User: The target is an anti-sigma factor antagonist from Micromonosporaceae.

Target sequence: MELLLSSEQGHDCTIVAVTGDLDLSTSHQLRRRLQTAIEEGARQVVVDLGGVGFMDSSALGMLVVTFKQLRNLGGRLCLAAPRGITRTVIEITAVDKAIDVYDTVAEAEASAAGR

Starting binder: QKTFIEKAIEVIDDEEEIQIALFIIIAKYLKKYLKDDDDDDKEEDKKYKKKYRKKFEETQKLLKQQQ

Expert: All structures and effects here come from comparing computed predictions, not from measurements.

User: The first step mutates the binder with L22I, I26M and K55S. Leu22 touches the target's Ser57, Leu60 and Thr93, Ile26 its Ser57, Val89 and Thr93, and Lys55 grazes its Asp56. What happens?

Expert: The modelled interaction gets stronger, so this becomes the template, the design later steps build on. Ile22 loses target Thr93, but Met26 adds Asp56 and Ser55 hydrogen-bonds to it. A small hydroxyl may suit that carboxylate, though the mutations share the credit.

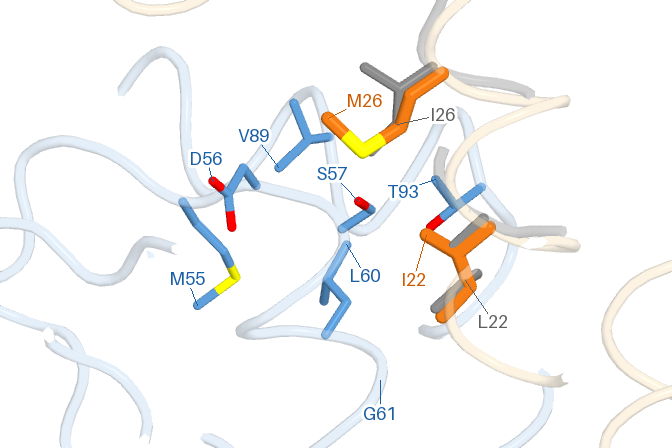
I26M and L22I near target Asp56, Ser57, Leu60 and Thr93, with old side chains gray, new ones orange and target residues blue. The close-ups each come from a single predicted structure, whose polar contacts are dashed; the description keeps to bonds found in a majority of the models.

User: What about I9Y and Q19L? Ile9 packs against target Val64 and Lys68, and Gln19 against Ser57 and Ser58.

Expert: The modelled interaction is essentially unchanged, and the template stays. Tyr9 trades that packing for target Val95, Ala98 and a hydrogen bond to Thr93's backbone, perhaps an even exchange. Leu19 keeps both serines.

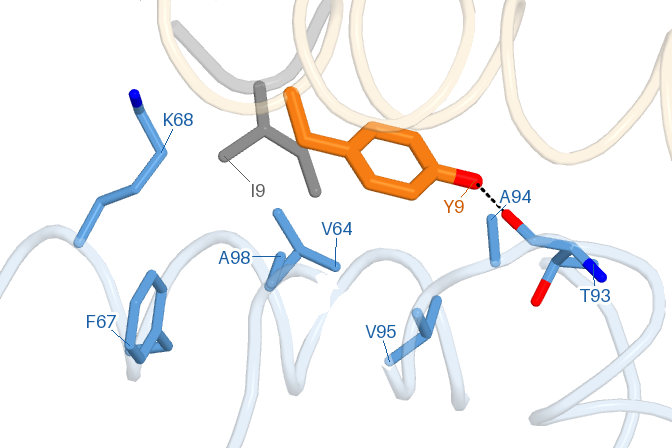
I9Y with target Val64, Lys68, Thr93, Val95 and Ala98.

User: And Q19L with I22Q and Y52K? Gln19 meets those serines, and Ile22 target Ser57 and Leu60. Tyr52 covers target Phe54, Met55, Asp56, Ile85 and Val89, hydrogen-bonding to Met55's backbone.

Expert: The modelled interaction gets much weaker, with no reliable placement of the binder. Leu19 was tolerated before, so suspicion falls on the polar replacements at 22 and 52, both facing hydrophobic surface.

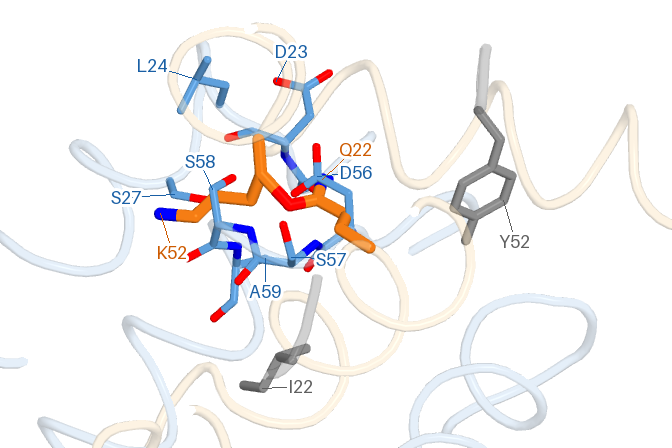
Y52K and I22Q, overlaid on the template's pose, near target Leu24, Asp56 and Ser57.

User: Next come I9F, I18Y and I22N. Ile9 and Ile18 share target Val64, while Ile22 touches Ser57 and Leu60.

Expert: This makes the modelled interaction far weaker and leaves the binding pose uncertain. Asn22 may be too polar for target Leu60, or the new rings may crowd Val64.

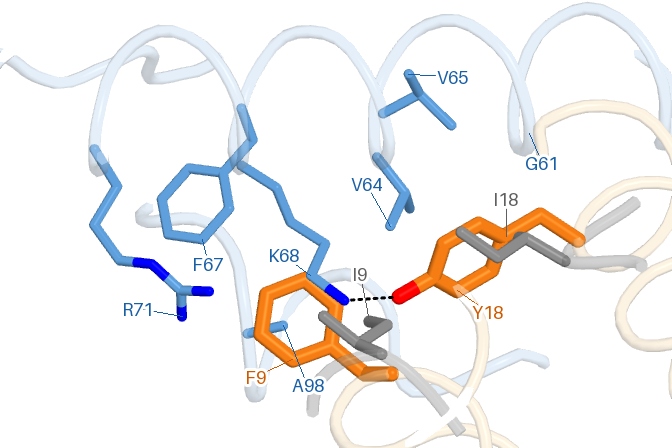
I9F and I18Y around target Val64, Val65 and Lys68.

User: How do K51R and L62Y fare? Lys51 pairs with target Asp21 and rests on Phe54; Leu62 has no lasting contact.

Expert: They strengthen the modelled interaction and join the template. Arg51 forms salt bridges with both target Asp21 and Asp23, probably helped by its broad guanidinium group, and the larger Tyr62 reaches target Leu24.

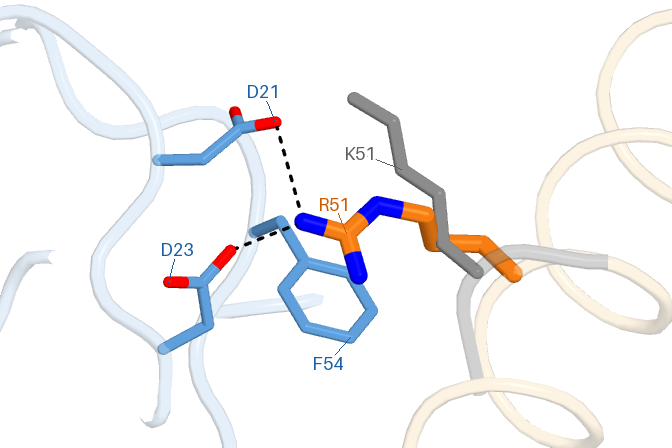
K51R with target Asp21, Asp23 and Phe54.

User: Consider E6Y, R51M and E58F. Glu6 touches target Lys97, Arg51 holds the two aspartates, and Glu58 brushes Leu24.

Expert: The modelled interaction becomes much weaker, and the binder shifts. Tyr6 adds target Ala98, Phe58 packs on Leu24, and Met51 lies against Phe54, Asp56, Ile85 and Val89. The extra packing apparently cannot replace the lost salt bridges.

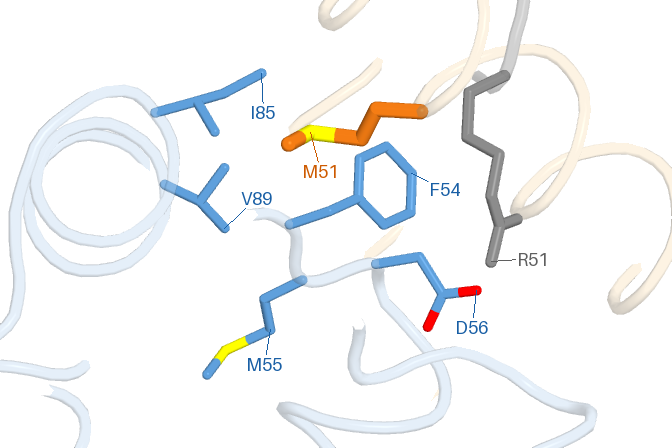
R51M near target Phe54, Asp56, Ile85 and Val89, with the earlier binder overlaid on the new pose.

User: What do I5L and Y29G do? Ile5 contacts target Ala94, and Tyr29 contacts Ile92.

Expert: The modelled interaction gets stronger, and both carry forward. Leu5 moves onto target Val95, a good hydrophobic match, and binder Glu10 gains a salt bridge with target Arg71. Gly29 hardly reaches Ile92, so the tyrosine seems dispensable.

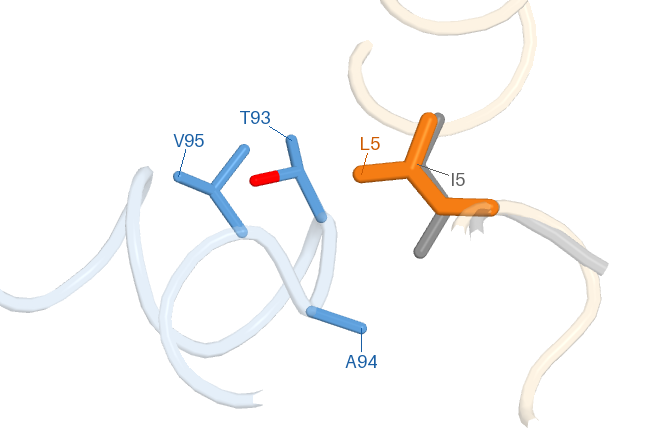
I5L beside target Thr93, Ala94 and Val95.

User: Now I12M, I18E and Y52M. Ile12's backbone hydrogen-bonds to target Lys68, Ile18 touches Val64, and Tyr52 covers the Phe54 patch.

Expert: A far weaker modelled interaction results, in a shifted pose. Met12 keeps its bond, Glu18 leaves target Val64 to pair with Lys68, and binder Asp13 loses its own bridge to that lysine. Met52 gives up target Met55 and Ile85. Lost hydrophobic cover is a plausible cause.

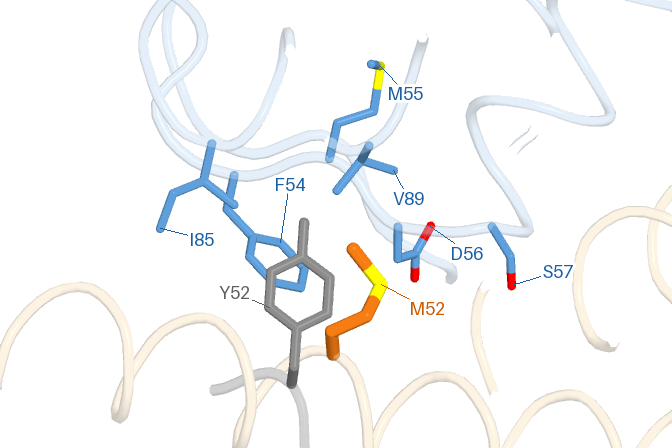
Y52M among target Phe54, Met55, Asp56, Ile85 and Val89.

User: What about I18P and Y48R? Ile18 sits on target Val64, and Tyr48 on Ile85.

Expert: The modelled interaction weakens sharply. Pro18 touches target Val64 and Val65, and Arg48 still meets Ile85, so these contacts explain little. Proline may distort the binder's second helix, whose neighboring first helix rearranges its contacts.

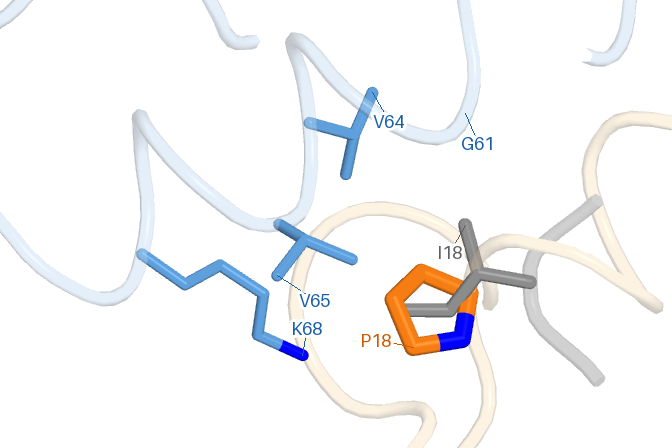
I18P near target Val64, Val65 and Lys68.

User: And E15D with L30Y? Glu15 forms a salt bridge with target Arg31 and packs on Met62 and Val65; Leu30 touches Ile92.

Expert: The modelled interaction gets weaker. Tyr30 keeps target Ile92, but Asp15 retains only Val65, probably being too short to reach Arg31. The bridges to target Lys68 and Arg71 also disappear.

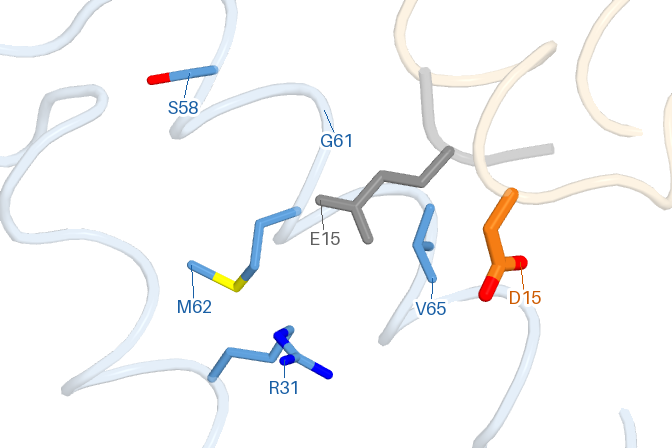
E15D with target Arg31, Met62 and Val65.

User: Take E15R, I18K and R51N. The old residues engage target Arg31, Val64 and the Asp21–Asp23 pair, respectively.

Expert: Here the modelled interaction is much weaker, and no dependable pose emerges. Each could hurt: Arg15 would face a like charge, Lys18 brings charge to hydrophobic surface, and Asn51 cannot form salt bridges.

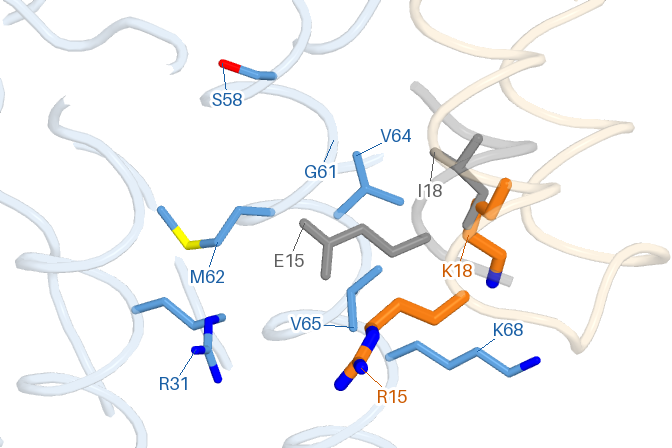
E15R and I18K near target Arg31, Val64 and Lys68.

User: How about I12T, A21V and E58K? Ile12 bonds to target Lys68 through its backbone, Ala21 has no regular partner, and Glu58 skims Leu24.

Expert: The modelled interaction grows stronger, and the template takes all three. Thr12 keeps the backbone bond, Val21 makes no steady contact, and binder Ile9 regains packing on target Lys68. Lys58 lies against target Leu24, where its charge may suit the nearby aspartates.

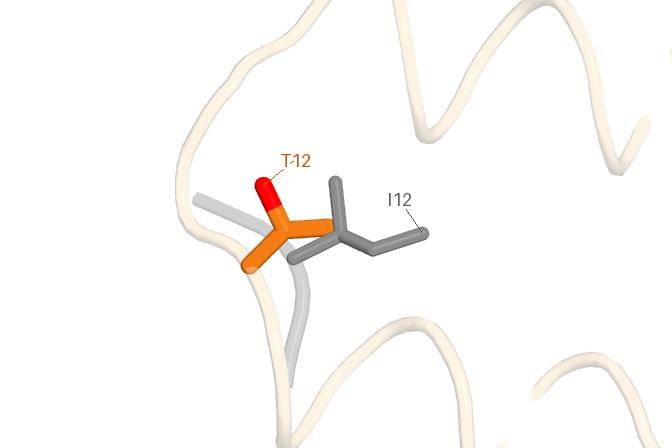
I12T, with no target residue close enough to draw.

User: Next are E10D and D13V. Glu10 pairs with target Arg71, and Asp13 with Lys68.

Expert: They leave the modelled interaction weaker. Asp10 scarcely reaches target Arg71 and Val13 has no steady partner, so losing both salt bridges is the likely cost.

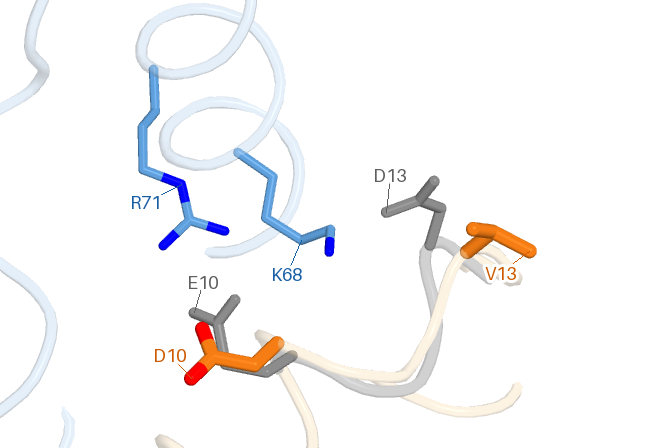
D13V and E10D with target Lys68 and Arg71.

User: What follows from Y52H and Y62V? Tyr52 spans target Phe54, Met55, Ile85 and Val89; Tyr62 rests on Leu24.

Expert: The modelled interaction gets far weaker. His52 touches only target Asp56, and Val62 barely reaches Leu24. Binder Tyr48 takes over the hydrogen bond to target Met55, but the smaller side chains probably leave too much uncovered.

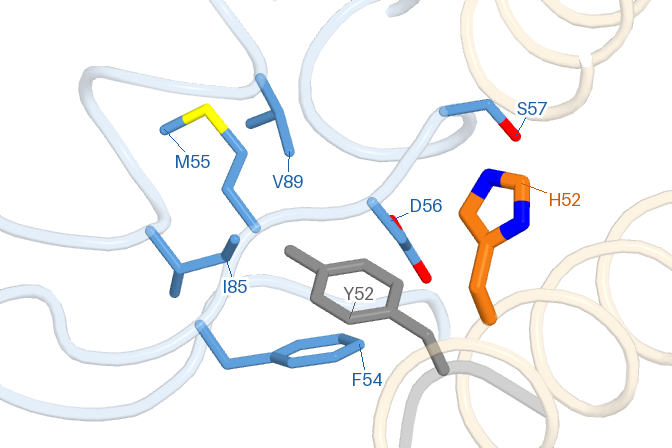
Y52H near target Phe54, Met55, Asp56 and Val89.

User: And Q19T, K42S and Q66N? Gln19 touches target Ser57 and Ser58; the other two have no stable contacts.

Expert: The modelled interaction weakens. Thr19 keeps only target Ser57, and binder Tyr33 loses target Ile92, while Ser42 and Asn66 remain without partners. These small changes don't identify a cause.

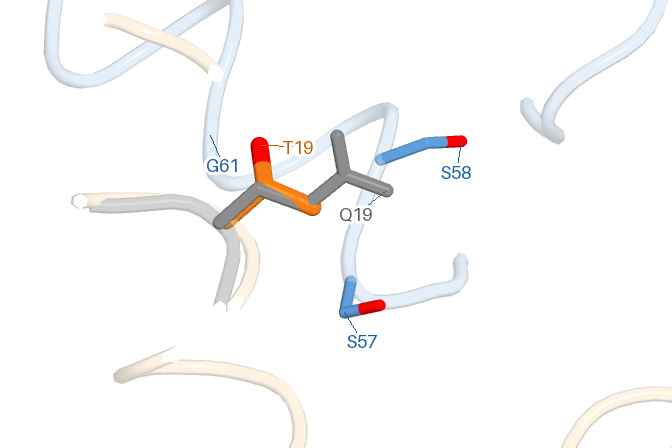
Q19T beside target Ser57, Ser58 and Gly61.

User: What about Y52W and K58N? Tyr52 covers its patch and bonds to target Met55's backbone; Lys58 packs on Leu24.

Expert: The result is a weaker modelled interaction. Trp52 touches only target Phe54 and Asp56, without the hydrogen bond, and Asn58 just grazes Leu24. A larger ring seems no substitute for tyrosine's shape and hydroxyl.

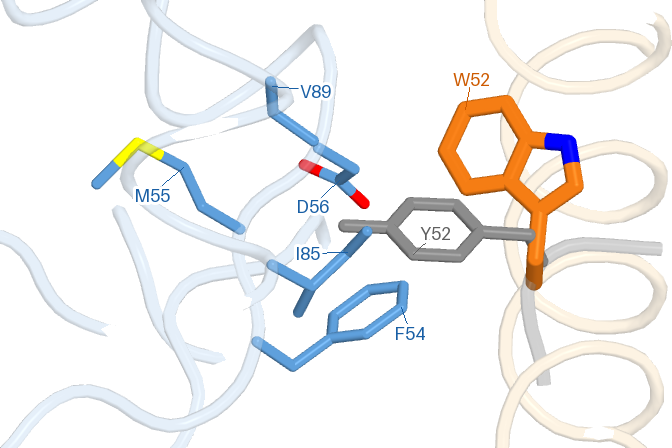
Y52W with target Phe54, Met55, Asp56, Ile85 and Val89.

User: Now I18L, Q19T and F23L. Ile18 contacts target Val64, Gln19 both serines, and Phe23 only brushes Ser57.

Expert: The modelled interaction gets stronger, and all three enter the template. Leu18 keeps target Val64, Thr19 touches both serines, and Leu23 settles against Ser57. Thr19 also appeared in a weaker variant, so the leucines may be what improves the fit, though neither is tested alone.

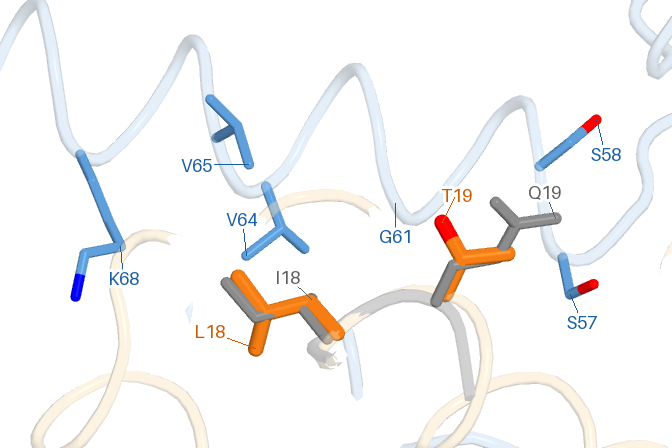
I18L and Q19T near target Ser57, Ser58 and Val64.

User: Which design is best overall, and what does this target want?

Expert: That latest template is best, with a confidently predicted pose and a far stronger modelled interaction than the start.

Final binder: QKTFLEKAIEVTDDEEELTIVILIIMAKGLKKYLKDDDDDDKEEDKKYKKRYRKSFEKTQKYLKQQQ

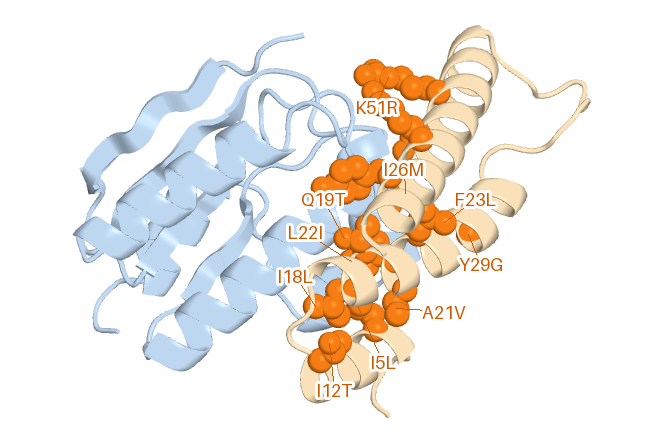
The final complex, with the target pale blue, the binder pale orange and side chains that differ from the start as orange spheres.

The predictions favor a hydrophobic center: binder Leu18 on target Val64, Ile22 on Leu60 and Thr93, and Met26 on Val89 and Thr93. Binder Tyr52 covers the Phe54 patch and hydrogen-bonds to Met55's backbone; every variant replacing it is predicted to bind more weakly.

Around that center, they favor complementary charges with enough reach: binder Glu10, Asp13 and Glu15 for target Arg71, Lys68 and Arg31, and binder Arg51 for target Asp21. Binder Ser55 offers a hydroxyl to target Asp56, while Lys58 and Tyr62 are long enough to meet Leu24.

They disfavor charge, proline or tyrosine at binder position 18, polar residues at 22, shorter acids at 10 and 15, and losing the positive charge at 51. Since mutations always come in groups, these individual preferences remain inferences.